# Tuning a nanobody against a Marinococcus HPr protein

The target was an HPr family phosphocarrier protein from Marinococcus. The nanobody addressed a site made of helices and neighbouring loops, where hydrophobic side chains lay among charged ones.

Target sequence: MREVIVNIDSKQTISELSNLLQPFKAEVYLRKASEGNVQEINLKSFLGLVSTRLENGERVYLLAEGEDKEKALDAVEEYLS

Starting nanobody: QVQLQESGGGLVQAGGSLRLSCTVSGRTYFVLSLGWFRQAAGKGREFVAAMSKYDDDTYHTDSVKGRFTISKDSAKNTMYLQMNSLKPEDTAVYYCAHAYKPDVTTRESDYPNWGQGTQVTVSS

Here is the predicted structure of the unmutated complex.
Amino acid sequence: MREVIVNIDSKQTISELSNLLQPFKAEVYLRKASEGNVQEINLKSFLGLVSTRLENGERVYLLAEGEDKEKALDAVEEYLS
Amino acid sequence: QVQLQESGGGLVQAGGSLRLSCTVSGRTYFVLSLGWFRQAAGKGREFVAAMSKYDDDTYHTDSVKGRFTISKDSAKNTMYLQMNSLKPEDTAVYYCAHAYKPDVTTRESDYPNWGQGTQVTVSS
């Protein structure tokens, strides 16, 4: 599990994560606190990303499962940091 | 878009060395692997070497193993091809290219975007 503080610039969008991740075999999940609960999103899901409001400064946690999970986590961490 | 710029080509005597560079710019988040191809006069493009962006996974075609080494400097968004023990048959235009696949690939069709190429000429 990796901790990331969301920090994207104006040239990036959160929804592009689903496109970035499609070539990877791994499934990548993002967890964040939401009103006393933990929300988990599959980052390959365009609809999940669009329905979730991620803002700069939020603390999130990344997890992945699959053969290339470390590469996928590296790519997401770079994108979000 | 992604832009690729090769440099470091030139004329060298057989047995000599050259180091090619490929600088990557633009939408670099989506560049997941990089490769070198070459094209000798009158021939098709052939794969030389490739590497993954996010690990040290590399692959070299058999004819260059032990002589050529692909590497990267992530801070400079630059890939290198160190070419040692050069032979006249290494004479070609060398192209760098990128793929949207995280695993290294030798297939030309997996590389949608290419540099302009740099000429390497090895004299006997």
């Amino acid at each position: 599990m990796r901790e990331v503080i969301v920090n994207i610039d104006s040239k990036q969008t959160i929804s592009e994560l689903s496109n970035l991740l499609q070539p990877f075999k791994a499934e990548v999940y993002l967890r964040k606190a939401s009103e006393g609960n933990v929300q988990e999103i599959n980052l390959k899901s365009f609809l999940g990303l669009v329905s979730t409001r991620l803002e700069n400064g939020e603390r999130v946690y990344l997890l992945a499962e699959g053969e290339d999970k470390e590469k996928a986590l590296d790519a997401v961490e770079e994108y979000l940091s | 878009q992604v832009q690729l710029q090769e440099s470091g080509g030139g004329l060298v005597q057989a047995g000599g060395s050259l180091r090619l560079s490929c600088t990557v710019s633009g939408r670099t988040y989506f560049v997941l692997s990089l490769g070198w191809f070459r094209q000798a006069a009158g021939k098709g493009r052939e794969f030389v070497a490739a590497m993954s962006k996010y690990d040290d996974d590399t692959y070299h075609t058999d004819s260059v193993k032990g002589r050529f080494t692909i590497s990267k400097d992530s801070a400079k968004n630059t890939m290198y091809l160190q070419m040692n023990s050069l032979k006249p048959e290494d004479t070609a235009v060398y192209y760098c290219a990128h793929a949207y696949k995280p695993d290294v690939t030798t297939r030309e069709s997996d590389y949608p975007n290419w540099g302009q190429g740099t000429q390497v000429t090895v004299s006997s």

One side of the target's site included Glu16, Asn19 and Leu20 in a helix, followed by Pro23 and Phe24 in a loop. The other was a helical stretch from Lys71 to Tyr79. Numbering is sequential along each chain and follows no antibody scheme.

Every structure and binding effect described here was computed rather than measured. At each step, a script made substitutions in the working design, the best nanobody so far, and they were kept only if the variant improved on it.

## Step 1

Alanine in place of Tyr54 and glutamine in place of Asp57, both in CDR2, underperformed badly in silico. Tyr54 had rested against the target's Lys71, Asp74, Ala75 and Glu78, hydrogen-bonding to the last, whereas Asp57 had only grazed Lys71. The variant could not be placed reliably on the target, and removal of the ring seemed the likelier cause.

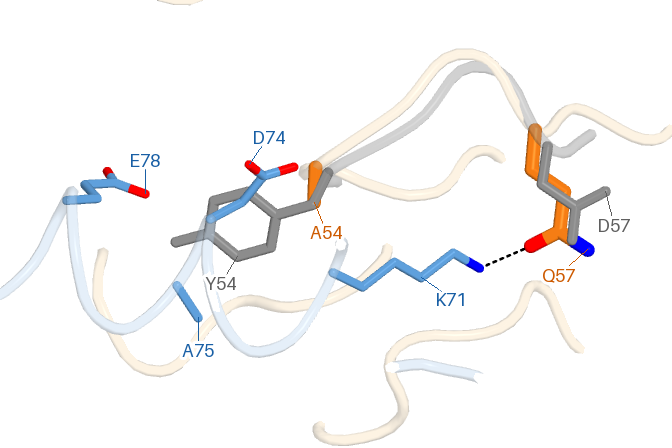
Alanine in place of Tyr54 and glutamine in place of Asp57 by target Lys71, Asp74, Ala75 and Glu78, with old side chains gray, new ones orange and target residues blue. Here and below, any dashes link polar atoms that lie close in one sampled model; some don't hold up in repeat predictions, and the text doesn't count them.

## Step 2

With glutamine in place of Tyr29 in CDR1 and threonine in place of Pro102 in CDR3, the nanobody was predicted to bind more weakly. Tyr29 had lain against target Gln12, Glu78 and Tyr79. Pro102 had met target Pro23 and Phe24 and made a backbone hydrogen bond to Lys71. No dependable binding geometry emerged, and either loss could have mattered.

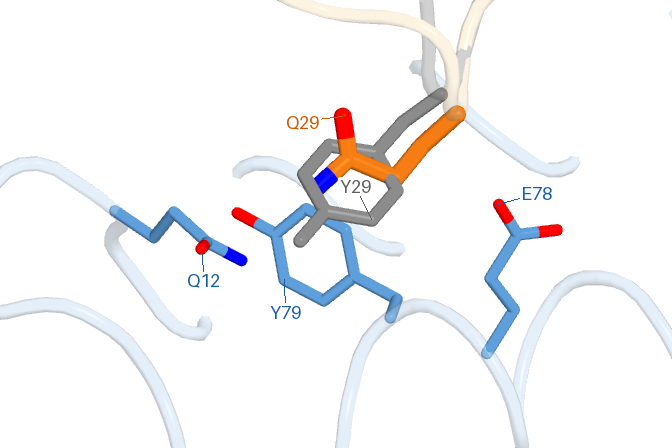
Glutamine in place of Tyr29, near target Gln12, Glu78 and Tyr79.

## Step 3

Tyrosine in place of Phe30 in CDR1, with methionine in place of Tyr54, was far inferior by the score. Phe30 had contacted target Glu16, Asn19 and Leu20. The pair added a hydroxyl to one interface ring and traded another for a flexible chain, but the modelled complex was too uncertain to separate their effects.

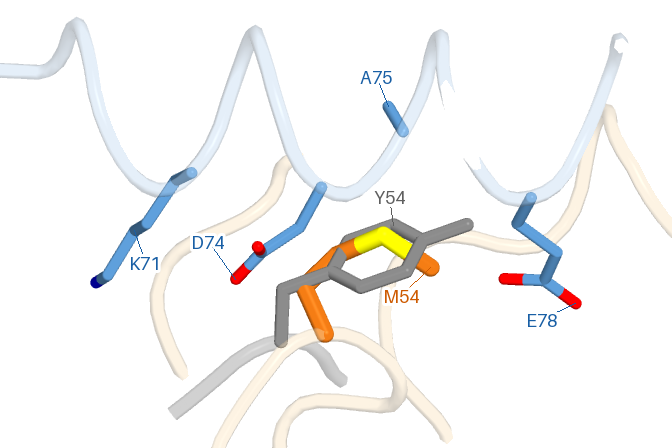
Methionine in place of Tyr54, near target Lys71, Asp74, Ala75 and Glu78.

## Step 4

Phenylalanine in place of Tyr54 and valine in place of Pro112 in CDR3 outperformed the starting nanobody in silico, and both entered the working design. Phe54 lost tyrosine's contact with target Glu78, hydrogen bond included, but kept Lys71, Asp74 and Ala75 and reached Phe24. This suggested that the ring mattered more than its hydroxyl. Position 112 made no steady target contact before or after, though an indirect contribution remained possible.

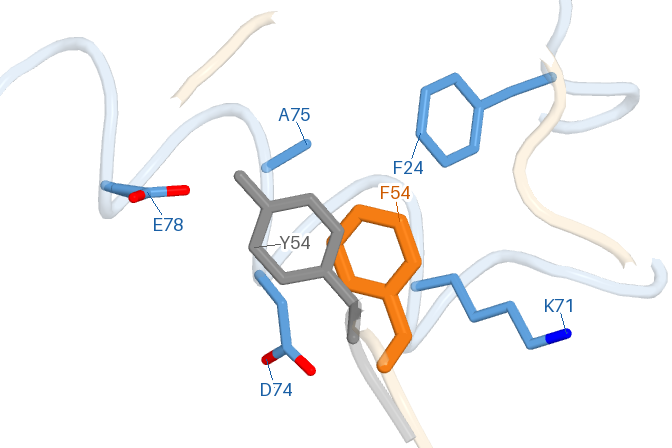
Phenylalanine in place of Tyr54, near target Phe24, Lys71, Asp74, Ala75 and Glu78.

## Step 5

In CDR3, leucine in place of Tyr100 and valine in place of Lys101 left predicted binding about the same and were not kept. Tyr100 had hydrogen-bonded to the backbone of target Asn19 and leaned on Pro23. Leu100 only brushed that proline, as did either residue at 101. The binder's Leu32 gained contact with target Leu20, so the losses were perhaps offset, or simply cheap.

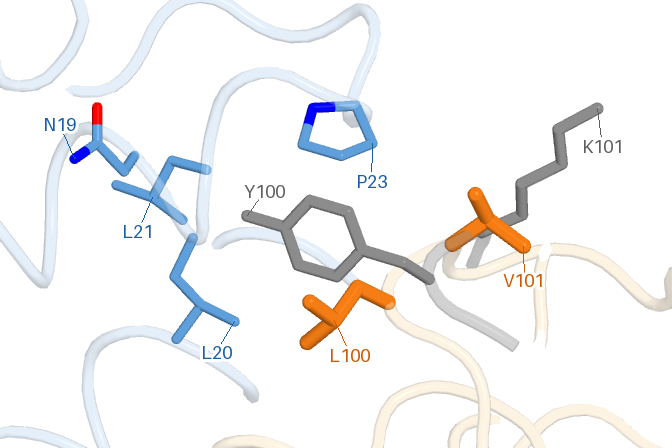
Leucine in place of Tyr100 and valine in place of Lys101, near target Asn19 and Pro23.

## Step 6

Arginine in place of Lys53 in CDR2 and valine in place of Tyr100 were expected to hurt greatly. Lys53 had formed a salt bridge with target Glu78. Arginine preserves the charge in a bulkier group, while valine is much shorter than tyrosine. With no trustworthy model of the complex, the cause stayed unresolved.

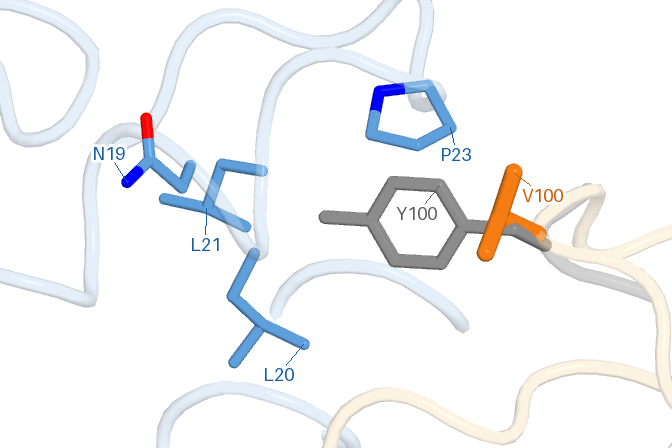
Valine in place of Tyr100, near target Asn19, Leu20, Leu21 and Pro23.

## Step 7

Phenylalanine in place of Leu32 in CDR1, with leucine in place of Phe54, gave much weaker predicted binding. Phe32 retained target Pro23 and Phe24 and added Leu20. Leu54 held target Phe24 and Lys71 but lost Asp74 and Ala75. A flat ring may have been needed to cover that helix, although extra bulk at 32 could also have cost something.

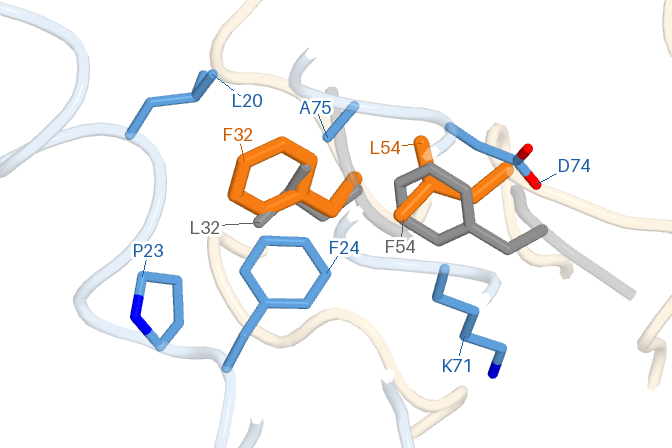
Leucine in place of Phe54 and phenylalanine in place of Leu32, near target Leu20, Phe24, Lys71 and Ala75.

## Step 8

Threonine in place of Asp55 in CDR2 and tryptophan in place of Tyr100 underperformed in silico. The salt bridge from Asp55 to target Lys71 dwindled to a glancing touch. Trp100 still met target Pro23 but lacked the bond to Asn19. That bond had disappeared without net penalty in step 5, making the missing negative charge the stronger suspect.

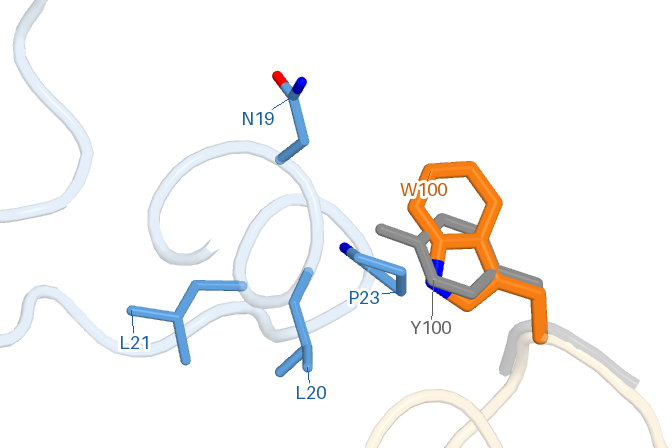
Tryptophan in place of Tyr100, near target Asn19, Leu20, Leu21 and Pro23.

## Step 9

A variant with glutamate in place of Leu32 and histidine in place of Tyr100 was markedly inferior by the score. Leu32 had sat against target Pro23 and Phe24, a nonpolar patch offering a carboxylate little compensation for shedding water. That mismatch was a plausible cause, but the variant's placement was uncertain and histidine could have contributed.

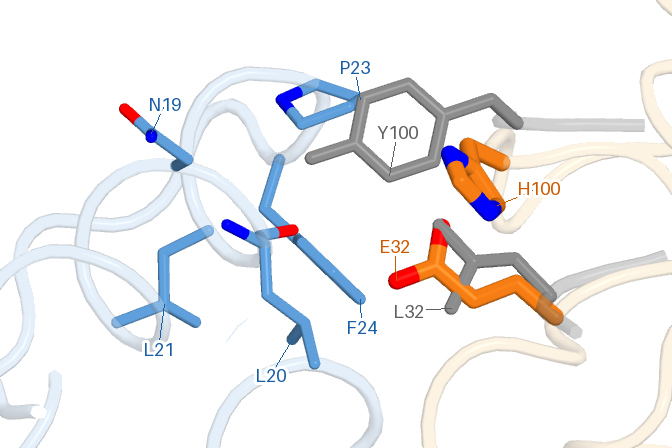
Glutamate in place of Leu32 and histidine in place of Tyr100, near target Asn19, Pro23 and Phe24.

## Step 10

With isoleucine in place of Thr28 in CDR1 and arginine in place of Tyr100, the nanobody was predicted to bind more tightly and became the working design. Arginine, which combines a long aliphatic stem with hydrogen-bond donors, reproduced tyrosine's contacts with target Pro23 and the Asn19 backbone. Neither residue at 28 engaged the target consistently, so the contacts did not explain the gain.

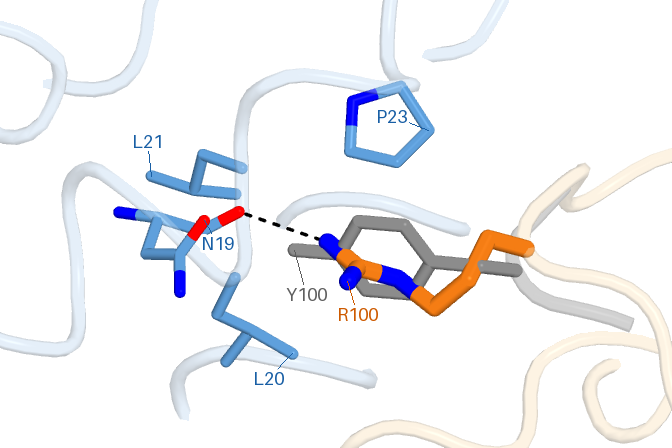
Arginine in place of Tyr100, near target Asn19, Leu20, Leu21 and Pro23.

## Step 11

Glutamate in place of Ser52 and histidine in place of Lys53, both in CDR2, were expected to hurt. Glu52 formed a salt bridge with target Lys71, which serine had hardly reached, but His53 offered Glu78 a hydrogen bond instead of a salt bridge. The binder's Phe54 gained target Glu78 while losing Phe24 and Lys71, and Pro102 lost target Pro23. The new ion pair apparently could not repay these losses.

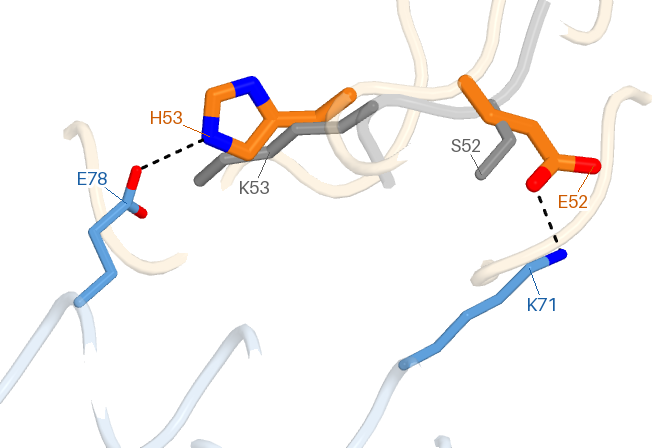
Histidine in place of Lys53 and glutamate in place of Ser52, near target Lys71 and Glu78.

## Step 12

Leucine in place of Phe30 and asparagine in place of Lys53 underperformed severely in silico. The pair removed both the ring beside target Glu16, Asn19 and Leu20 and the positive charge facing Glu78. No convincing bound arrangement was found, and the blame could not be divided.

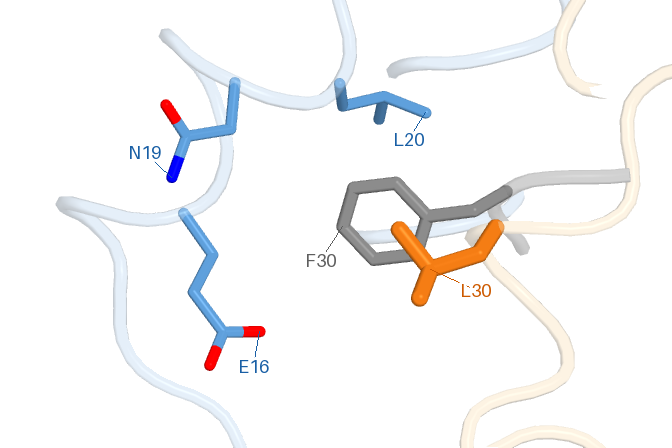
Leucine in place of Phe30, near target Glu16, Asn19 and Leu20.

## Step 13

For methionine in place of Phe30 and glutamine in place of Asp55, the prediction was much weaker binding. Met30 kept target Glu16 and Leu20 but lost Asn19, while neutral Gln55 met Lys71 without a salt bridge. Elsewhere, the binder's Asp103 lost its own bridge to target Lys71, Arg100 its bond to target Asn19, and Leu32 its contact with target Pro23. The disturbance seemed to spread across all three CDRs.

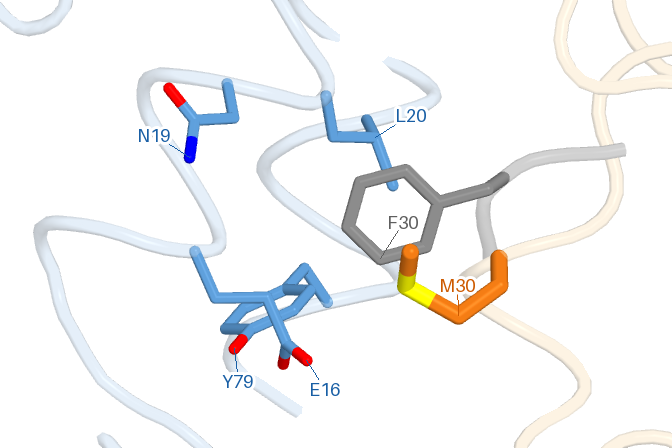
Methionine in place of Phe30, near target Glu16, Asn19, Leu20 and Tyr79.

## Step 14

Tyrosine in place of both Phe30 and Phe54 was inferior by the score. Tyr30 hydrogen-bonded to target Glu16 and kept Leu20 but lost Asn19. Tyr54 regained the bond to target Glu78 but lost Phe24. A hydroxyl must give up bonds to water to make such contacts, so these may have been poor returns for the packing surrendered.

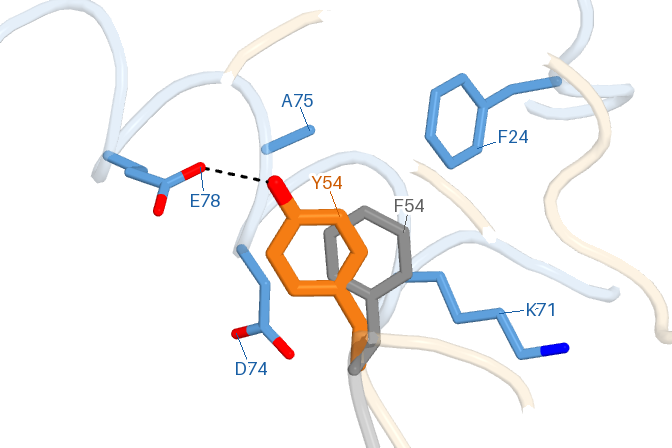
Tyrosine in place of Phe54, near target Phe24, Lys71, Asp74, Ala75 and Glu78.

## Step 15

Phenylalanine in place of Leu32, now with leucine in place of Asp103 in CDR3, was expected to hurt substantially. Phe32 again added target Leu20, but the binder's Phe30 lost target Glu16. Leu103 merely skimmed target Lys71, where aspartate had made a salt bridge. The lost charge, crowding at 32, or both could have been responsible.

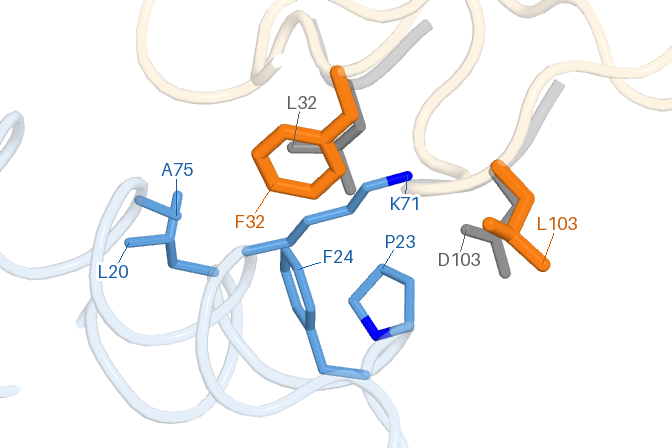
Phenylalanine in place of Leu32 and leucine in place of Asp103, near target Leu20, Pro23, Phe24 and Lys71.

## Step 16

Tyrosine in place of Phe30, combined with arginine in place of Pro102, underperformed by a wide margin in silico. The complex could not be modelled with confidence. Compact, rigid proline probably suited target Pro23 and Phe24 better than a long cation near Lys71, although every variant carrying Tyr30 had also fared poorly.

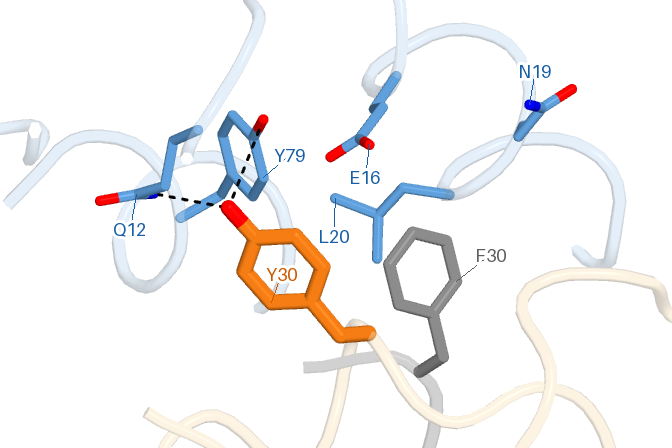
Tyrosine in place of Phe30, near target Gln12, Glu16, Asn19, Leu20 and Tyr79.

## Step 17

Tyrosine in place of Arg27 in CDR1 and leucine in place of Lys101 were superior by the score, and both were kept. Position 27 exchanged a salt bridge with target Glu16 for packing against Lys11 and Gln12 and a hydrogen bond to Tyr79. Leu101 lightly touched target Pro23, where lysine had lacked a steady contact.

The binder's Leu32 shifted from target Pro23 to Leu20, and its Phe54 from target Phe24 to Glu78. Asp55 added packing against target Lys71, while Arg100 lost its bond to target Asn19. The new ring's contacts offered a plausible explanation, though neither substitution was tested alone.

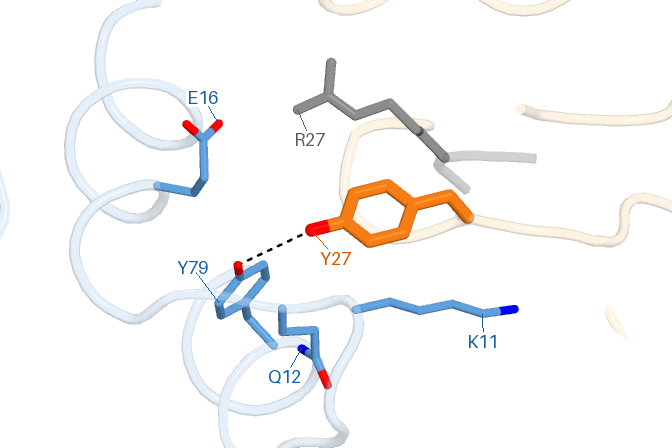
Tyrosine in place of Arg27, near target Lys11, Gln12, Glu16 and Tyr79.

## The resulting design

Best design overall: QVQLQESGGGLVQAGGSLRLSCTVSGYIYFVLSLGWFRQAAGKGREFVAAMSKFDDDTYHTDSVKGRFTISKDSAKNTMYLQMNSLKPEDTAVYYCAHARLPDVTTRESDYVNWGQGTQVTVSS

This nanobody carried Tyr27, Ile28, Phe54, Arg100, Leu101 and Val112 from steps 4, 10 and 17. It was predicted to bind far more tightly than the start, with a confidently modelled interface.

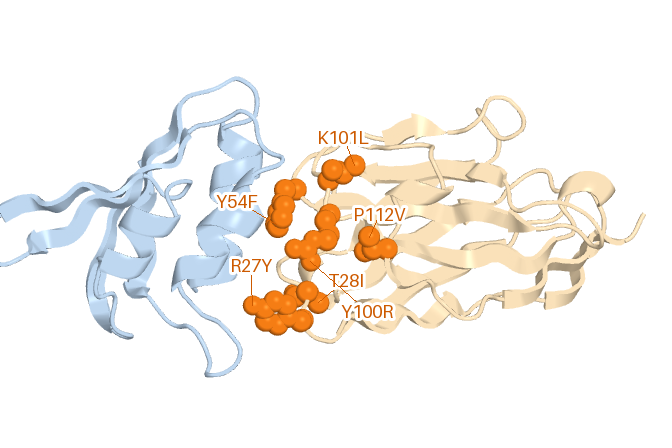
The whole final complex, with the target pale blue, the binder pale orange and side chains that differ from the start as orange spheres.

## What the target wants from a binder

The predictions favored aromatic residues across the site: Tyr27 and Tyr29 around target Gln12 and Tyr79, Phe30 on target Asn19 and Leu20, and Phe54 along the target helix from Lys71 to Glu78. Smaller nonpolar residues, Leu32 and Pro102, suited the patch around target Phe24. Complementary charges completed the interface, with Lys53 facing target Glu78, and Asp55 and Asp103 sharing target Lys71. Binder positions 100 and 101 accepted more varied chemistry.

Because substitutions came in pairs, these preferences remained inferences. The predictions disfavored designs that removed the rings at 29, 30 or 54, added a hydroxyl at 30, put bulk or charge at 32, replaced Pro102, or neutralized 53, 55 or 103. A new hydrogen bond or salt bridge was no assurance of improvement when existing packing was lost along the way.